How does a small helical protein grip a surface that is partly oily and partly charged? This site on guanylate kinase from Paenibacillaceae sets a hydrophobic helix face beside a strand and a scattering of acidic side chains. Any polar group that a binder covers there gives up water and needs a partner in exchange.

The target sequence is: MSKLLLVSGVSGSGKTVIMREIMNNEFVSFTTREPRVGEIHGKDYFFITKEEFQDLHDGGKLVEMTEYSDNYYGLTKQEVNTKLSIGDTFFICDFNGMKQIKKMYPESISIFFYCEKEEVEANMRDRGDSEDNIAKRLRTYDEEITNLIHYDYVVTNKRGNIEEAIQDVKDILEV

The starting minibinder, of 72 residues, is: NELEEELKEKYAEKIVKIFESVVKKAKKVDQKTLERREKNLKKEKKSTDDEFVKLILEIMLKIVMSILKANQ

Predicted complex (target, then binder):
């Protein structure tokens, strides 16, 4: 049986890099946002109208949805089933997204990628973020940390030791 | 004072609801999976220096261990 991993974690925790080292079977979400230069329909997103998105929602076709910057993003049950027929897959989502999908896929595996606050702060400074942006991100960090108790597994990623985090995910998957 | 006591009561109720939800979900998990979670939580608790995260991980670990003991 193919496994669905629901992946959350603080910004800068390395969750995307780690998961892409392990799996290359990723979902294509639907969005009402216009494609950016270089984006390909059916590859980066399924780019649809707001009316089409409303039809998916009203038809009960979405397992998860989010609104951001006046646009909608959603994952359909059909996309989940299609990608699970190919193999193991992962979806990066916030806590609300994890809860939405867990209701429909109770056999899914949720993982919270933890990185210490000081390391997140150091990573943001290394890339030149303003002190205001760092403060805003650390506030989000505190809120996200309170949610980790709801996850099936926790994986710590420390700076310079990404291989251990990769192995921890492989152990969770029994691979 | 009265305000401080009201805030403690509200916070305690929220914690109890979270705990009950987590325990309910963990009781549905098979023995082998619970053992993997126990191993994971023990490792991650050792890995963190953040006292608040340690507390959360300790709570999660105690829940898993309690269910494993009850299943024996």
């Amino acid at each position: 049986m193919s496994k669905l991993l629901l992946v959350s974690g603080v910004s800068g925790s390395g969750k995307t890099v780690i998961m892409r080292e392990i799996m290359n079977n990723e979902f294509v979400s639907f969005t009402t946002r216009e494609p950016r230069v270089g984006e390909i329909h059916g590859k980066d997103y399924f780019f649809i109208t707001k009316e089409e998105f409303q039809d998916l929602h009203d038809g009960g076709k979405l397992v998860e949805m989010t609104e951001y910057s006046d646009n909608y993003y959603g994952l359909t049950k059909q996309e989940v089933n299609t990608k699970l027929s190919i193999g193991d897959t992962f979806f990066i989502c916030d806590f609300n997204g994890m809860k939405q999908i867990k209701k429909m896929y109770p056999e899914s595996i949720s993982i919270f990628f933890y990185c210490e606050k000081e390391e997140v702060e150091a990573n943001m400074r290394d890339r030149g973020d303003s002190e205001d942006n760092i403060a805003k991100r650390l506030r989000t960090y505190d809120e996200e940390i309170t949610n980790l108790i709801h996850y099936d597994y926790v994986v710590t990623n420390k700076r310079g030791n990404i291989e251990e985090a990769i192995q921890d995910v492989k152990d969770i998957l029994e691979v | 004072n009265e305000l401080e006591e009201e805030l403690k009561e509200k916070y305690a109720e929220k914690i109890v609801k979270i705990f009950e939800s987590v325990v309910k979900k963990a009781k549905k998990v098979d023995q082998k999976t619970l053992e993997r979670r126990e191993k994971n939580l023990k490792k991650e608790k050792k890995s963190t220096d953040d006292e608040f995260v340690k507390l959360i991980l300790e709570i999660m670990l105690k829940i898993v261990m309690s269910i494993l003991k009850a299943n024996q």

All structures and effects here are computed, coming from a model's rating of the predicted interface and not from experiment. Each round mutates the baseline, the best design so far.

Round 1 makes N40K in the binder's second helix, where Asn40 rests against target Tyr153 and hydrogen-bonds to the backbone of Val154. Predicted binding is far weaker, and the binder has no reliable placement. Lysine probably cannot reproduce the short amide's fit to the strand.

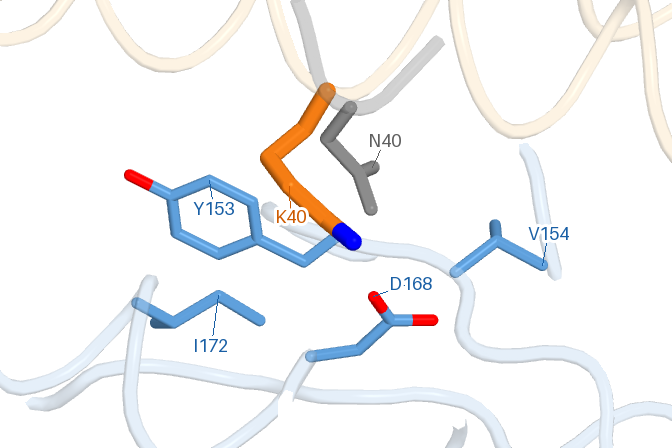
N40K near target Tyr153 and Val154, with the old side chain gray, the new one orange and target residues blue. Here and below, any dashes link polar atoms that lie close in one sampled model; the text counts only contacts that most of the models share.

Round 2 pairs R37K with F52Y. Binder Arg37 lies against target Asp152 and Tyr153, forming a salt bridge with the aspartate, while Phe52 touches target Ile145 and Thr146. The result is a much poorer predicted binder. With no dependable complex, neither mutation can be singled out.

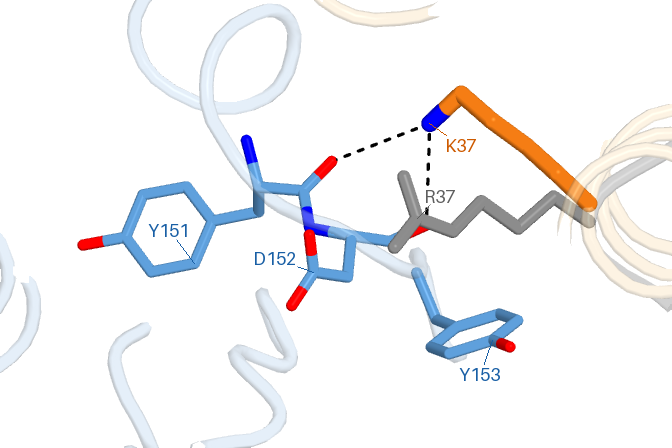
R37K beside target Tyr151, Asp152 and Tyr153.

Round 3 tests R37K alone, replacing the same arginine. Again predicted binding is far weaker. Lys37 hydrogen-bonds to the backbone of target Tyr151 and Asp152 but loses the salt bridge and the packing, and several contacts elsewhere disappear. Positive charge alone seems unable to replace arginine's reach and flat guanidinium group.

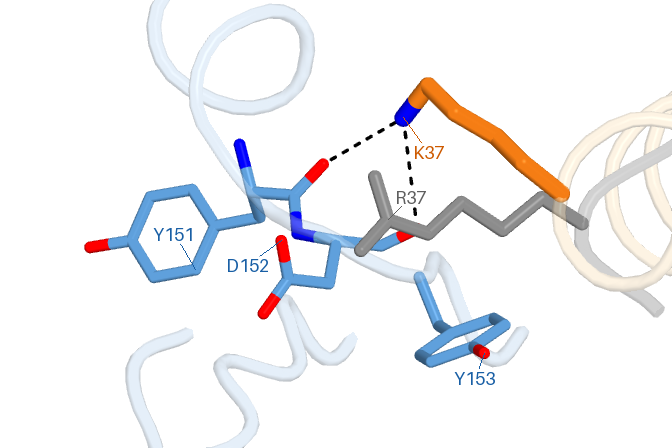
R37K on its own, with target Tyr151, Asp152 and Tyr153.

Round 4 combines K43E and V53H. Binder Lys43 forms salt bridges with target Glu164 and Asp168, and Val53 nestles against target Tyr114 and Ile145. Predicted binding weakens sharply, leaving the docking uncertain. Charge repulsion, a polar ring in a hydrophobic spot, or both could be responsible.

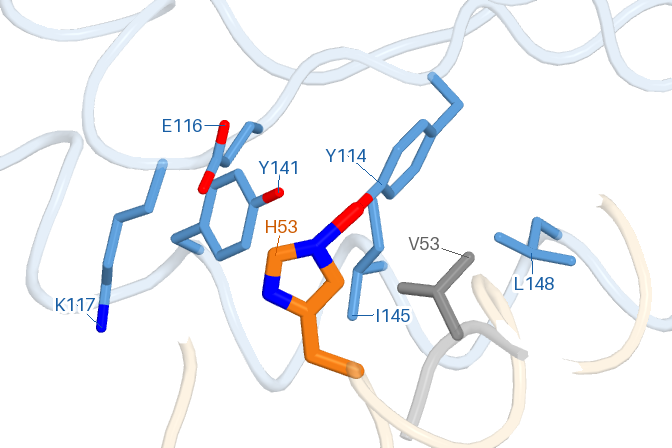
V53H among target Tyr114, Ile145 and Leu148.

Round 5 brings R36Q and I56R. Binder Arg36 pairs with target Glu174, while Ile56 contacts target Ile145, Leu148 and Ile149. This is a far poorer predicted binder, with no settled orientation. Burying a charge among aliphatic side chains is a likely cost, although the salt bridge is removed too.

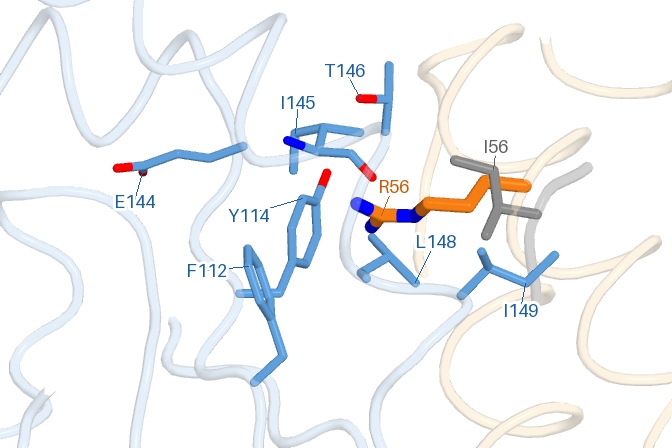
I56R laid onto the baseline's pose, near target Ile145, Leu148 and Ile149.

Round 6 introduces K25R and K46G at two binder lysines that lack lasting target contacts. Predicted binding is stronger, and both mutations enter the baseline. Arg25 only grazes target His150 and Gly46 has no steady partner, so the contacts do little to explain the gain.

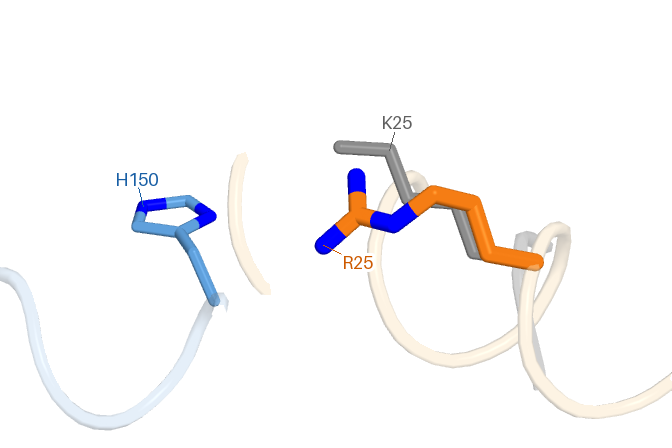
K25R near target His150.

Round 7 makes R37M, replacing the arginine that engages target Asp152 and Tyr153. Predicted binding is weaker. Met37 keeps the Tyr153 packing but loses the salt bridge. That packing may explain why methionine costs less than lysine did, though the baselines differ.

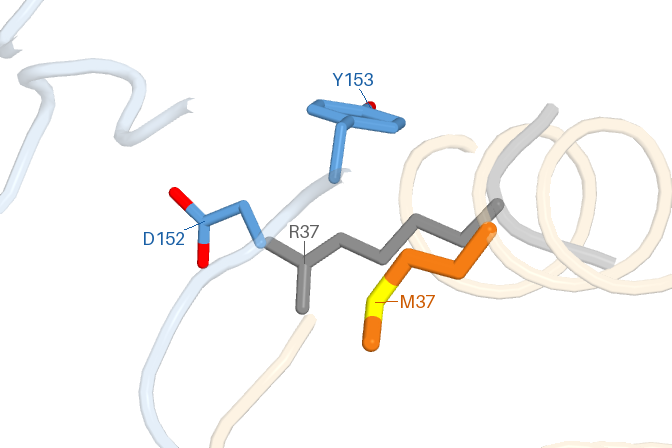
R37M beside target Asp152 and Tyr153.

Round 8 changes that arginine again with R37E and adds E44D. Binder Glu44 lies along target Val154, Val155 and Thr156, hydrogen-bonding to the threonine's backbone and side chain. The variant is a much poorer predicted binder and cannot be placed reliably. Glu37 may repel target Asp152, and the shorter Asp44 may fail to reach the threonine.

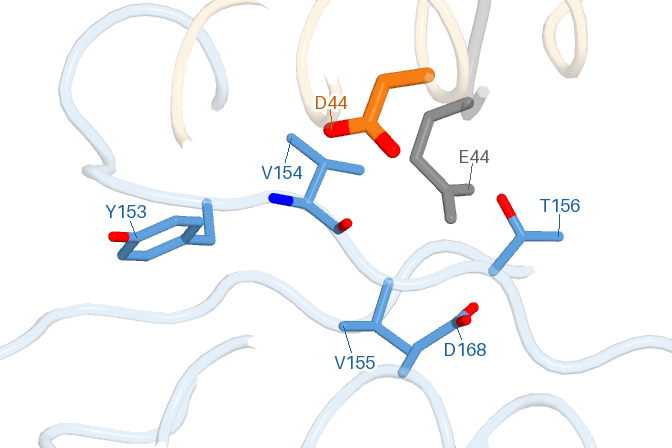
E44D laid onto the baseline's pose, along target Val154, Val155 and Thr156.

Round 9 tries I18L and E44R, altering the isoleucine that touches target His150 and the glutamate bonded to target Thr156. Predicted binding comes out weaker. Leu18 adds contact with target Ile149, and Arg44 gains a salt bridge to target Asp168 but makes neither Thr156 hydrogen bond. Those bonds may outweigh the new charge pair, though the leucine could share the blame.

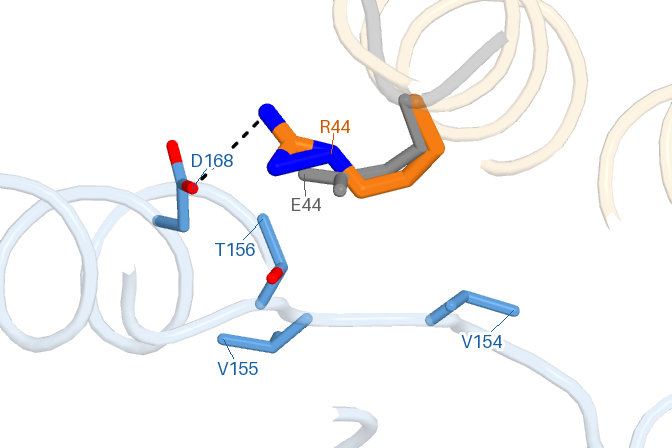
E44R with target Val154, Val155, Thr156 and Asp168.

Round 10 makes D49R in the binder's loop, where Asp49 sits near the like charge of target Glu116. Predicted binding is about the same, and the baseline stands. Arg49 merely brushes Glu116, so the reversed charge apparently finds no useful pairing.

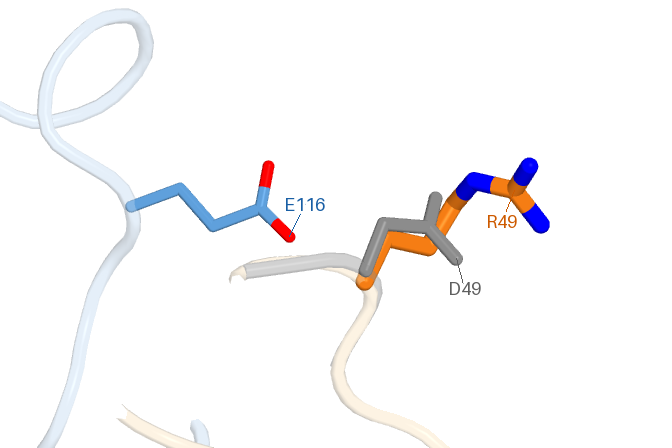
D49R near target Glu116.

Round 11 applies L41Y to a second-helix leucine with no persistent target contact. The design is a better predicted binder and becomes the baseline. Tyr41 leans on target Asp152 and hydrogen-bonds to its backbone, while binder Ile18 loosens from target His150. The ring probably carries its hydroxyl across a gap that leucine cannot span.

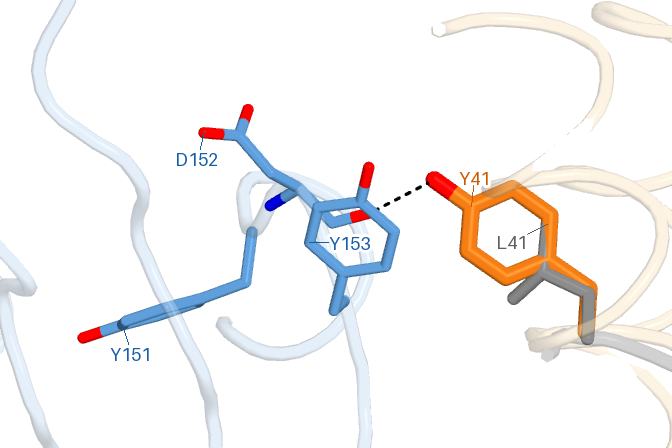
L41Y beside target Tyr151, Asp152 and Tyr153.

Round 12 makes I18F, where binder Ile18 now only skims target Ile149 and His150. Predicted binding is weaker. Phe18 packs against both residues, so the contacts do not explain the loss; more contact need not mean a better interface.

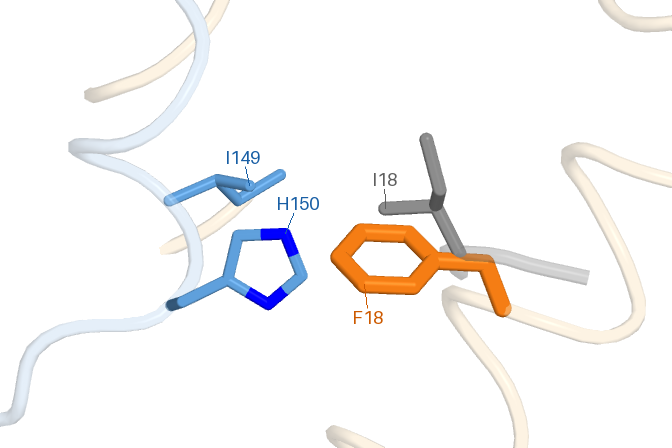
I18F near target Ile149 and His150.

Round 13 tests S47W at the end of the second helix, where binder Ser47 makes a backbone hydrogen bond with target Lys158. Predicted binding is much weaker, and no trustworthy complex emerges. There is probably too little room for an indole ring.

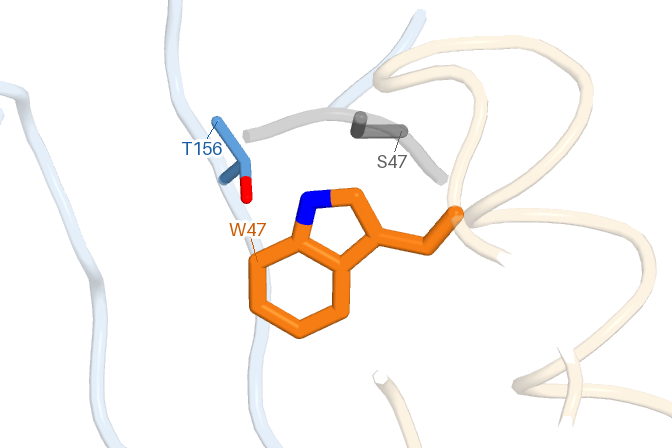
S47W laid onto the baseline's pose, beside target Thr156.

Round 14 couples Y41M with E44D, changing the binder side chains that hydrogen-bond to target Asp152 and Thr156. A far poorer predicted binder results, its position unresolved. Methionine lacks the hydroxyl and aspartate is shorter, so both attachments may suffer. As in round 8, the effect of E44D is not isolated.

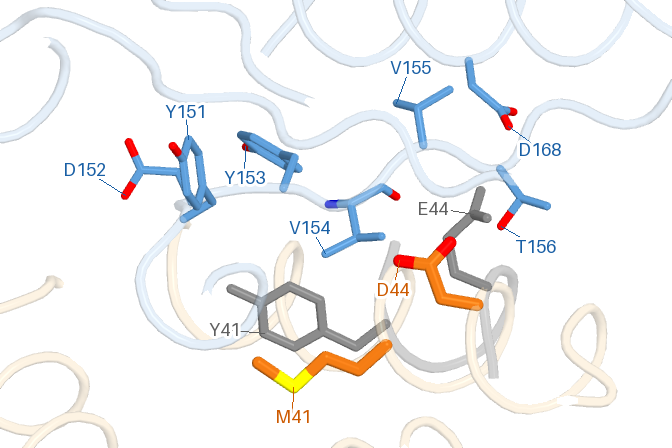
Y41M and E44D along the target stretch from Tyr151 to Thr156.

Round 15 makes F52S and V53E in the third helix, where Phe52 contacts target Ile145 and Thr146, and Val53 contacts target Tyr114. Predicted binding falls steeply, with no convincing arrangement of the chains. A small alcohol and a carboxylate presumably make poor cover for this largely nonpolar patch.

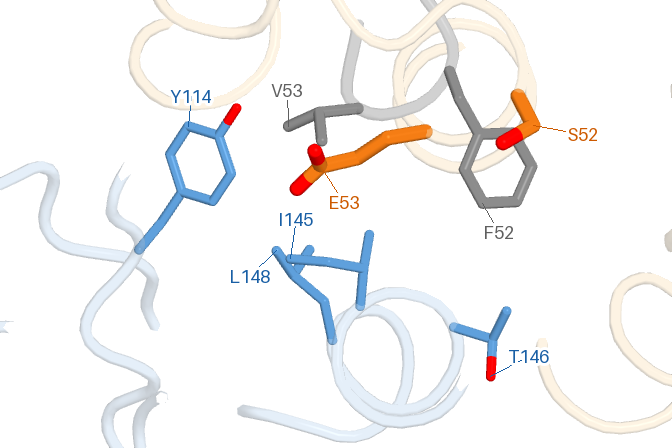
F52S and V53E laid onto the baseline's pose, near target Tyr114, Ile145 and Thr146.

Round 16 joins R36K and T48V. Binder Arg36 by now makes only glancing contact around target Ile172 and Glu174, and Thr48 hydrogen-bonds to target Tyr114 and Glu116. Predicted binding is stronger, and both mutations are kept. Lys36 packs against target Tyr153, Ile172 and Glu174, with a hydrogen bond to the Ile172 backbone and a salt bridge to Glu174. Val48 rests on target Tyr114, and binder Asp49 gains a salt bridge to target Lys158. A closer fit at either mutated position could account for the gain.

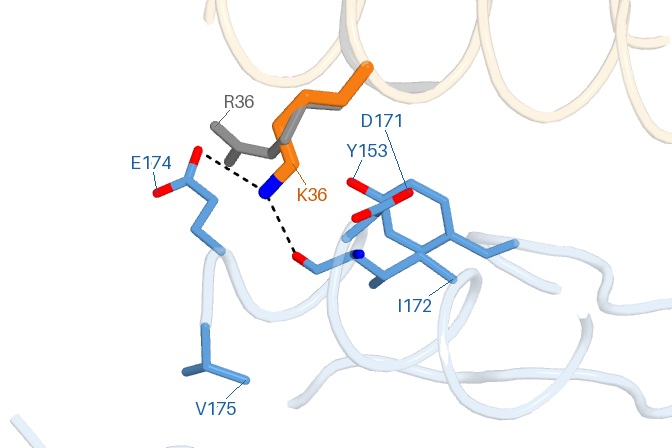
R36K among target Tyr153, Ile172 and Glu174.

Round 17 combines A12P, at a binder alanine without steady target contact, and E44Q, at the glutamate that holds target Thr156 close to the acidic Asp168. Predicted binding is essentially unchanged, so neither is kept. Pro12 finds no partner, while Gln44 retains both Thr156 hydrogen bonds and adds one to Asp168. Taken with the aspartate and arginine variants, this suggests that length and hydrogen bonding matter more here than charge.

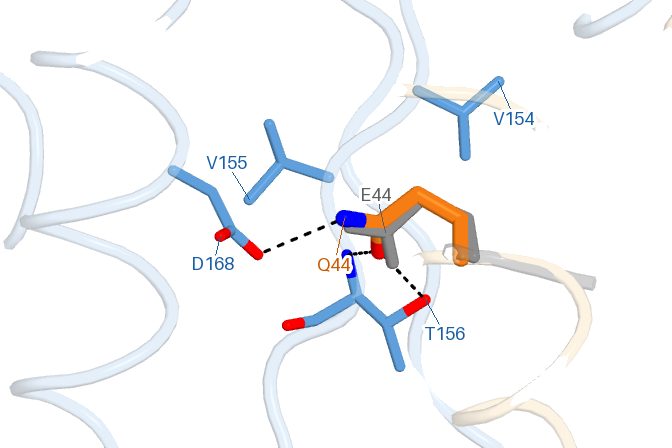
E44Q with target Val154, Val155, Thr156 and Asp168.

Round 18 makes D50N, where binder Asp50 has a backbone hydrogen bond with target Glu116 despite their like charges. The variant is about as good a predicted binder, and the baseline stays. Asn50 touches target Tyr114, Glu116 and Ile145 only lightly, so relief of repulsion may offset the lost bond.

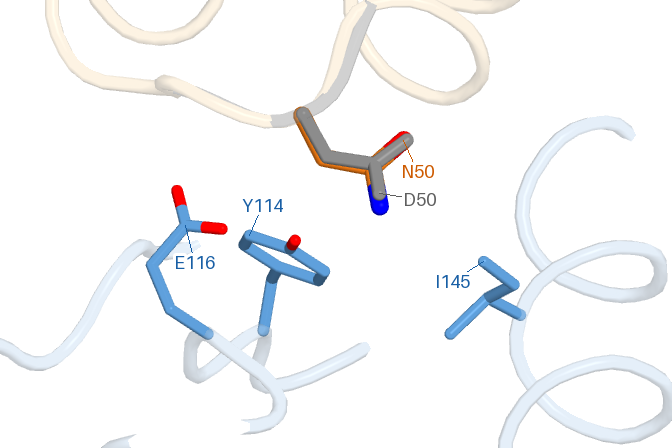
D50N near target Tyr114, Glu116 and Ile145.

The best design is that of round 16, a far better predicted binder than the start. It carries K25R, R36K, L41Y, K46G and T48V, and its sequence is: NELEEELKEKYAEKIVKIFESVVKRAKKVDQKTLEKREKNYKKEKGSVDDEFVKLILEIMLKIVMSILKANQ

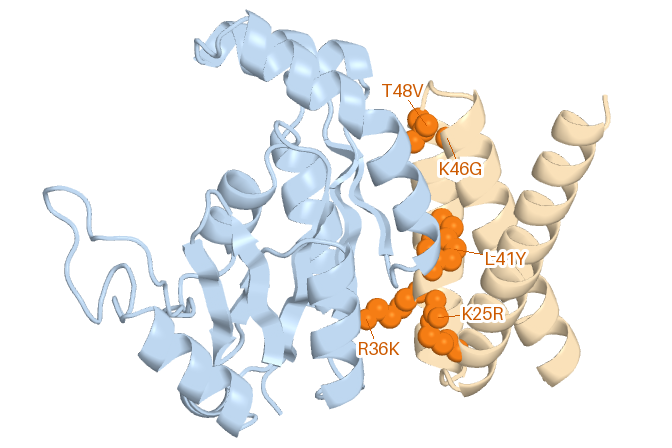
The final complex, with the target pale blue, the binder pale orange and side chains that differ from the start as orange spheres.

Against this target, the predictions favor precisely sized polar side chains on the binder's second helix. Arg37 and Tyr41 engage target Asp152, Asn40 meets the backbone of target Val154, and glutamate or glutamine at position 44 reaches target Thr156. Binder Lys36 and Lys43 pair with the neighboring target acids. Hydrophobic residues at binder positions 48, 52, 53, 56, 57 and 60 cover the patch around target Tyr114, Ile145, Leu148 and Ile149, although the evidence there comes from paired mutations and modelled contacts. The predictions disfavor charged or polar replacements on that face, bulk at binder positions 18 and 47, and trading a fitted hydrogen bond for charge alone. Removing like charges at binder positions 49 and 50 brings no predicted benefit.